A glutamate projects from a helix of this histidine kinase from a Hyphomonadaceae bacterium, with an arginine nearby and alanines, a leucine and a histidine farther along the same face. The binder is an antibody Fv, with heavy (HC) and light (LC) chains each numbered sequentially. All structures and binding effects here are model predictions, and experiments might show otherwise.

Target sequence, possibly a single domain: MRVIDVLQGKQASLITIFADRPLAEAIALMSAHQVGSVVATDLAGKPIGIITEPDIVSVVAAGGAASLSQRLCAAMRAPAPTCDPDDSVAHALALMTRSRVRYLLAARDGRTFGLVSIGDLVKARLESAELESRVLRDMARGAVLARA

Starting antibody: VH: QVQLQQSDAELVKPGASVKISCKASGYTSGRNRIHWAKQKPEQGLEWIGYINLDDGETKYNEKFKGKATLTADKSSSTAYMQLNSLTSEDSAVYFCKRGNVSHWGQGTTLTVSS VL: DIQMTQSPASLSVSVGETVTITCRASENIFYALAWYQQKQGKSPQLLVYAASILEDGVPSRFSGSGSGTQYSLKINSLQSEDFGSYYCQHYKGGLQTFGGGTRLEIK

The glutamate is target E25, and the LC covers most of the helix around it. The HC reaches target S31 through a hydrogen-bonding N100 and target A32 through V101. The starting antibody serves as the current lead, and each mutant is built on the lead and compared with it.

LC F30→I, in CDR-L1, comes out behind in the prediction. The phenylalanine lies against target A24 and L68, whereas the mutant cannot be placed reliably. A shorter, branched side chain may be unable to span these two nonpolar residues.

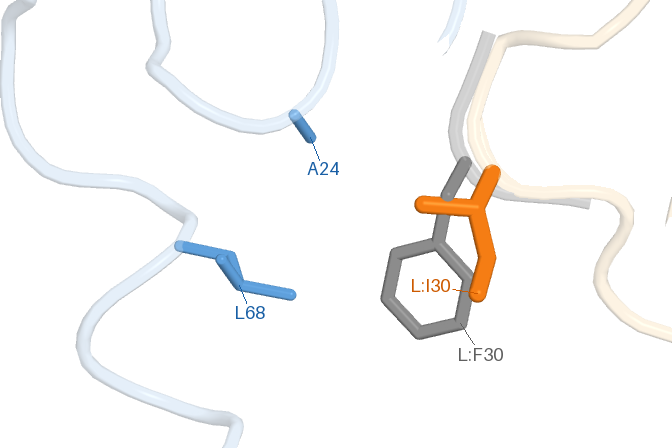
LC F30→I near target A24 and L68, with the old side chain gray, the new one orange and target residues blue. Throughout, dashed lines are the polar contacts of just the one model drawn; the text goes by what most predictions agree on, which may be fewer bonds.

With LC Y31→R, predicted binding is greatly reduced. This CDR-L1 tyrosine covers target P22, A24 and E25, and the model finds no dependable arrangement with arginine. A positive charge might seem to suit E25, but a flexible chain is probably a poor substitute for a ring over proline and alanine.

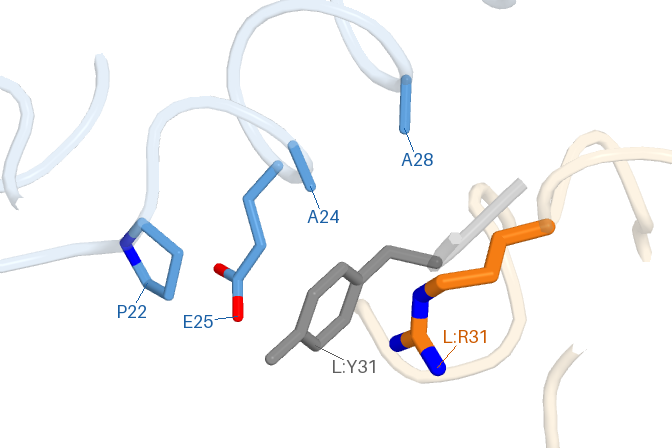
LC Y31→R with target P22, A24, E25 and A28.

HC G30→H leaves predicted binding essentially unchanged. The CDR-H1 glycine only grazes target Q34, while histidine rests against target V35. This contact at the edge of the site brings no evident gain, and the lead keeps glycine.

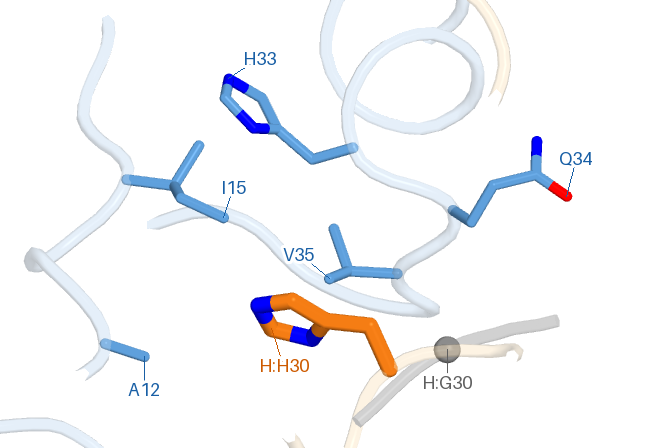
HC G30→H beside target H33, Q34 and V35.

LC A50→D is expected to be a much weaker binder. The alanine, in CDR-L2, sits against target A28 and L29; the mutant's position is uncertain. Aspartate would bring a carboxylate into a nonpolar spot near target E25, where both loss of water and repulsion could be costly.

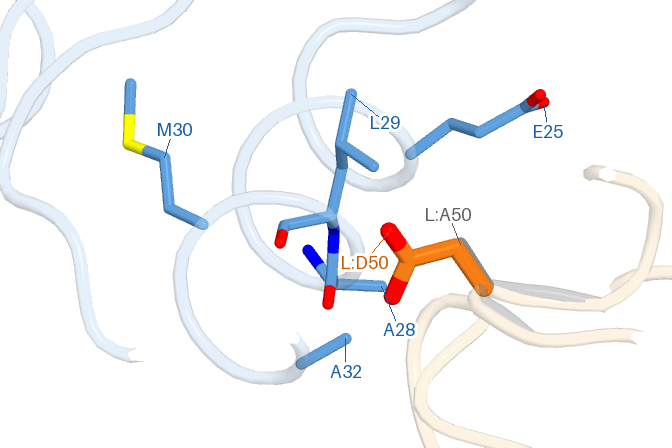
LC A50→D, overlaid on the earlier design's pose, with target E25, A28 and L29.

LC Y91→M falls far behind in the prediction. The CDR-L3 tyrosine lies across target A28, S31 and A32 and hydrogen-bonds to the A28 backbone. Methionine, which yields no trustworthy model of the complex, is hydrophobic but offers neither a flat ring nor a good hydrogen-bond donor.

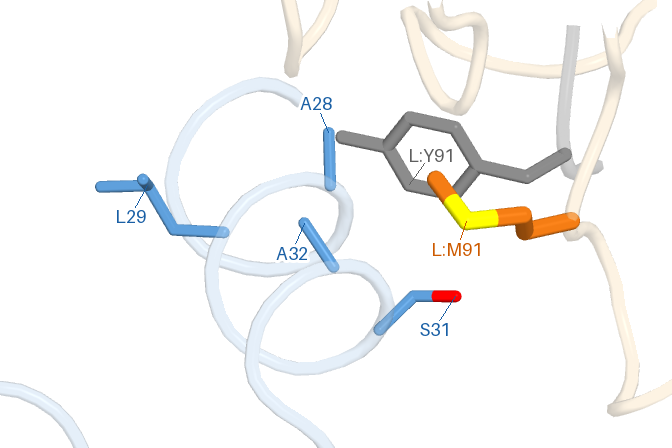
LC Y91→M facing target A28, L29, S31 and A32.

LC A50→R is inferior by the computed score. Alanine's fit against target A28 and L29 again gives way to an uncertain placement. Since both charges fare poorly, the position probably needs something small and nonpolar.

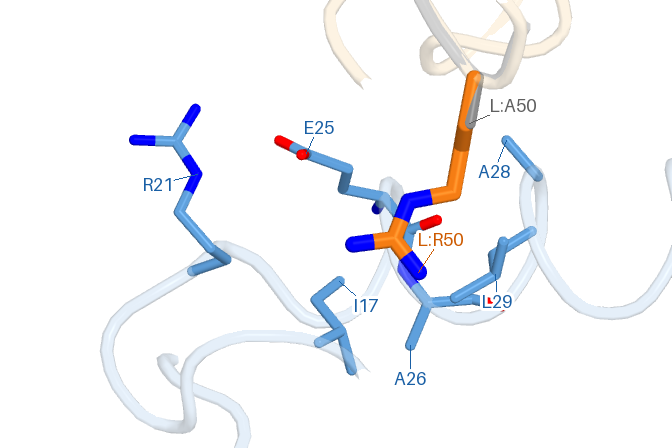
LC A50→R, overlaid on the earlier design's pose, with target R21, E25, A28 and L29.

LC S52→R is expected to be a much stronger binder. The CDR-L2 serine hydrogen-bonds to target E25; arginine forms a salt bridge with it and lies alongside both E25 and target R21. The ion pair and broader contact apparently outweigh the like charge of R21. This mutant becomes the current lead.

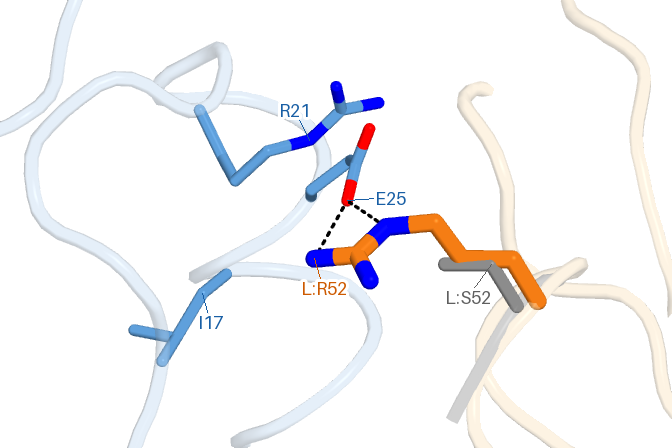
LC S52→R with target I17, R21 and E25.

Predicted binding drops sharply with LC R52→Y. Tyrosine cannot reproduce the salt bridge to target E25, and the model no longer settles on a convincing complex. Arginine's advantage therefore seems to involve charge rather than bulk alone, and it stays.

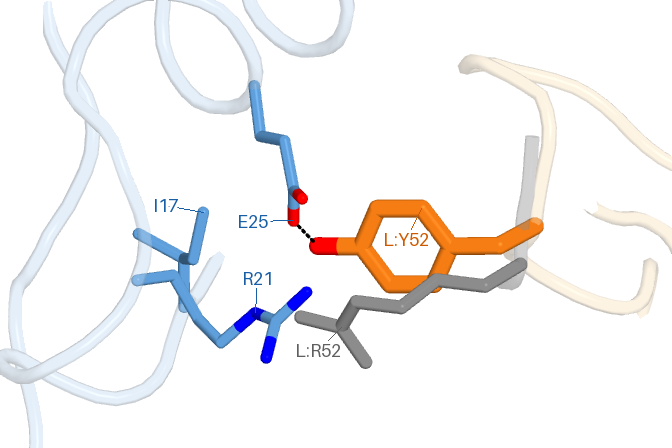
LC R52→Y with target I17, R21 and E25.

LC Y31→N is far inferior by the computed score. In place of tyrosine's broad cover of target P22, A24 and E25, asparagine only brushes A24, E25 and A28. Neighbouring LC F30 also leaves target A24 and meets target A65. Together with the arginine result, this suggests that the ring both supplies contact and helps seat the loop.

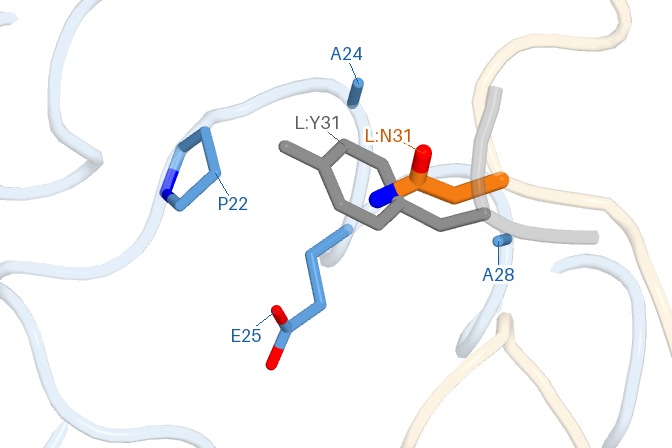
LC Y31→N with target P22, A24, E25 and A28.

For LC Y49→F, a framework mutation, predicted binding is greatly reduced. Phenylalanine keeps the tyrosine's contacts with target L29, A32 and H33 but loses the hydrogen bond to H33. Only a hydroxyl separates the two side chains, which points to that bond as important.

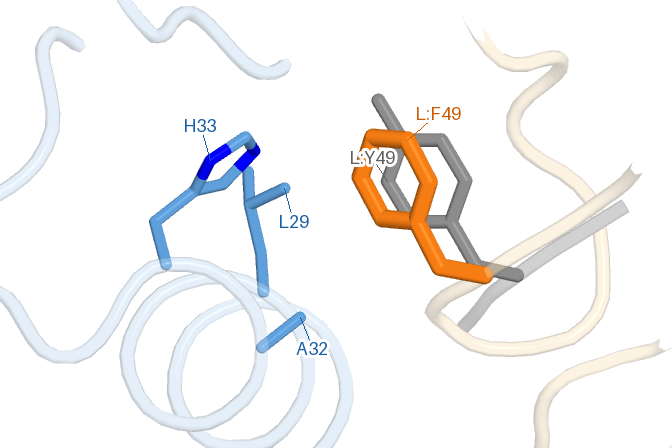
LC Y49→F against target L29, A32 and H33.

LC Y49→Q also comes out far behind in the prediction. Glutamine preserves the hydrogen bond to target H33 and still meets L29, but it loses target A32. LC A50 gains contact with target L29, evidently without compensating. The hydrogen bond alone appears insufficient, so the lead retains tyrosine.

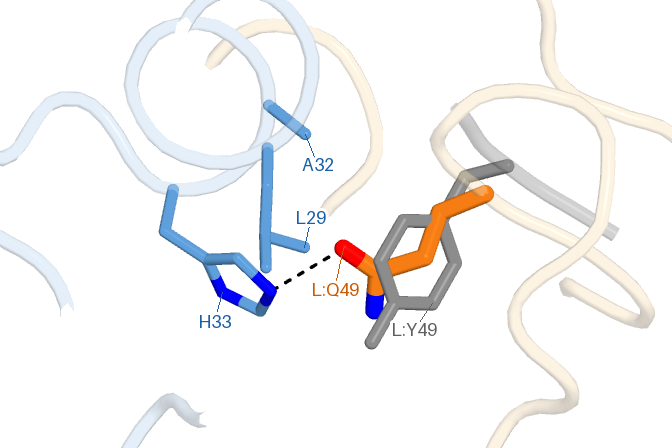
LC Y49→Q against target L29, A32 and H33.

LC I53→Y improves predicted binding. The CDR-L2 isoleucine, which touches target L29 in the starting antibody, has no consistent contact in the current lead. Tyrosine reaches both target E25 and L29 and hydrogen-bonds to E25, while LC A50 gains contact with L29. A ring tipped with a hydroxyl plausibly suits this boundary between leucine and carboxylate. The mutation joins LC R52 in the current lead.

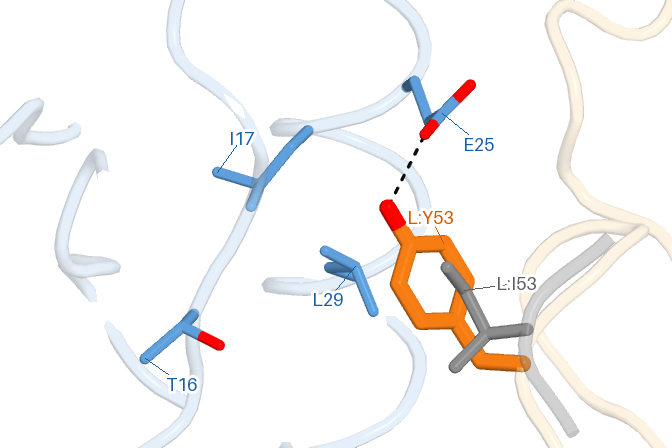
LC I53→Y with target T16, I17, E25 and L29.

LC Y91→W runs about level with the lead in the prediction. Tryptophan still covers target A28 and A32, but hydrogen-bonds to target S31 instead of the A28 backbone, and HC N100 loses a hydrogen bond to S31. A large aromatic ring seems to preserve the fit while the polar partners are exchanged. Tyrosine is retained.

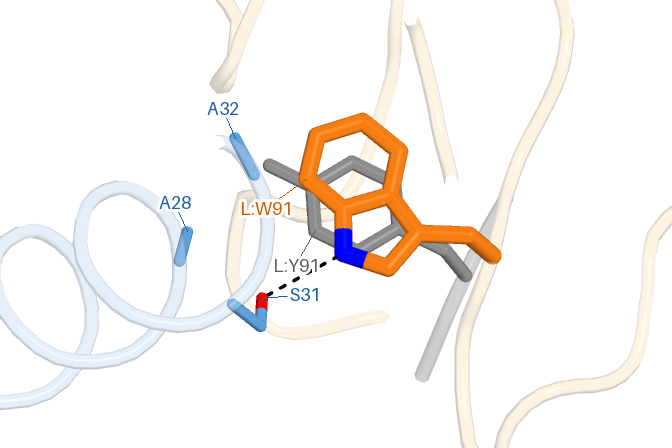
LC Y91→W facing target A28, S31 and A32.

LC Y53→P is expected to be a weaker binder. Proline gives up the hydrogen bond and contact with target E25 and only skims L29. The loss of reach is a likely cause, though proline may also constrain the loop.

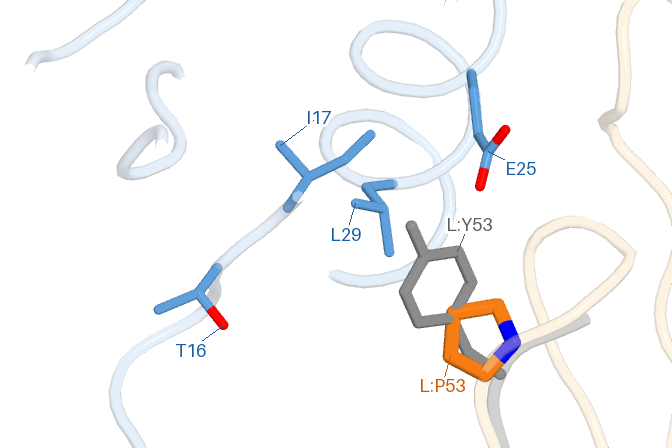
LC Y53→P with target T16, I17, E25 and L29.

With LC A32→P, in CDR-L1, predicted binding is reduced. Proline meets target A28 more fully than alanine does, but LC F30 loses target A24. The rigid residue may shift the loop, gaining one contact at the expense of a more useful one.

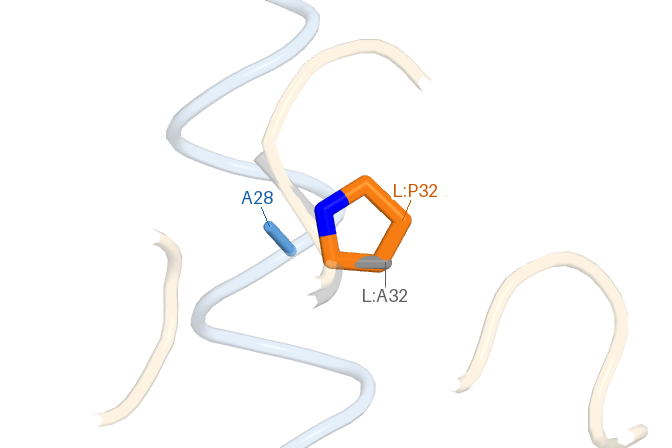
LC A32→P beside target A28.

LC Y49→H makes little difference to predicted binding. Histidine loses target L29 yet keeps contact with A32 and H33 and the hydrogen bond to H33. Like tyrosine, it combines a ring with a polar group, whereas phenylalanine and glutamine each supply only one of these. The current lead stays as it is.

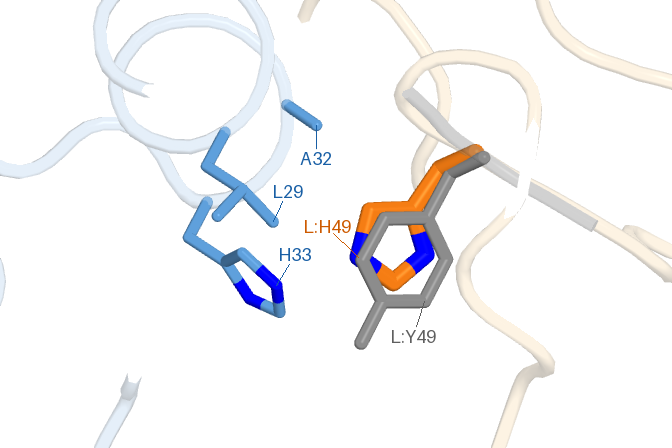
LC Y49→H against target L29, A32 and H33.

LC Y91→N is expected to bind far more weakly. Asparagine loses target A28, including the backbone hydrogen bond, and makes only glancing contact with S31 and A32. Read alongside methionine and tryptophan, this suggests that a broad aromatic surface is what the position needs.

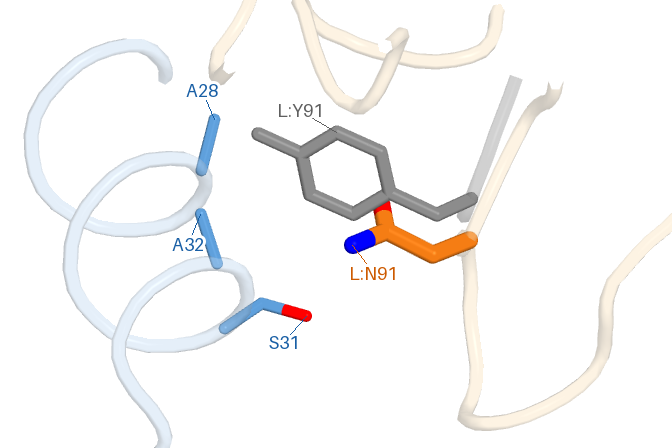
LC Y91→N facing target A28, S31 and A32.

The best design overall carries LC S52→R and LC I53→Y. It comes out far ahead of the starting antibody in the prediction, although its modelled interface is only moderately certain.

Final antibody: VH: QVQLQQSDAELVKPGASVKISCKASGYTSGRNRIHWAKQKPEQGLEWIGYINLDDGETKYNEKFKGKATLTADKSSSTAYMQLNSLTSEDSAVYFCKRGNVSHWGQGTTLTVSS VL: DIQMTQSPASLSVSVGETVTITCRASENIFYALAWYQQKQGKSPQLLVYAARYLEDGVPSRFSGSGSGTQYSLKINSLQSEDFGSYYCQHYKGGLQTFGGGTRLEIK

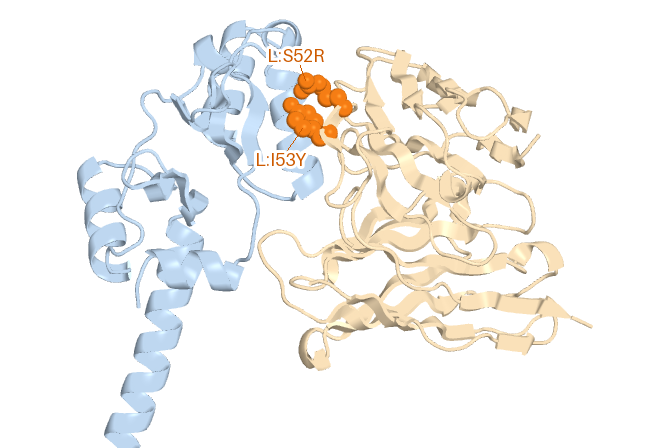
The final complex, with the target pale blue, the antibody pale orange and the side chains that differ from the start as orange spheres.

Against this target, the predictions favor engaging E25 from two positions: an arginine at LC 52 for the salt bridge, and a tyrosine at LC 53 that hydrogen-bonds to it while covering target L29. They favor aromatic side chains along the rest of the helix, with LC F30 over target A24 and L68, LC Y31 over target P22 to E25, and tyrosine or tryptophan at LC 91 over target A28 and A32. LC 49 does best with a ring that can hydrogen-bond to target H33, either tyrosine or histidine. HC N100 and V101 complete the interface at target S31 and A32, though neither is varied here.

The predictions disfavor replacing these rings with non-aromatic side chains, putting a charged residue in place of the small LC A50, and introducing proline at LC 32 or 53. Positive charge is favored only in the right place: arginine helps at LC 52 but hurts at LC 31 and 50.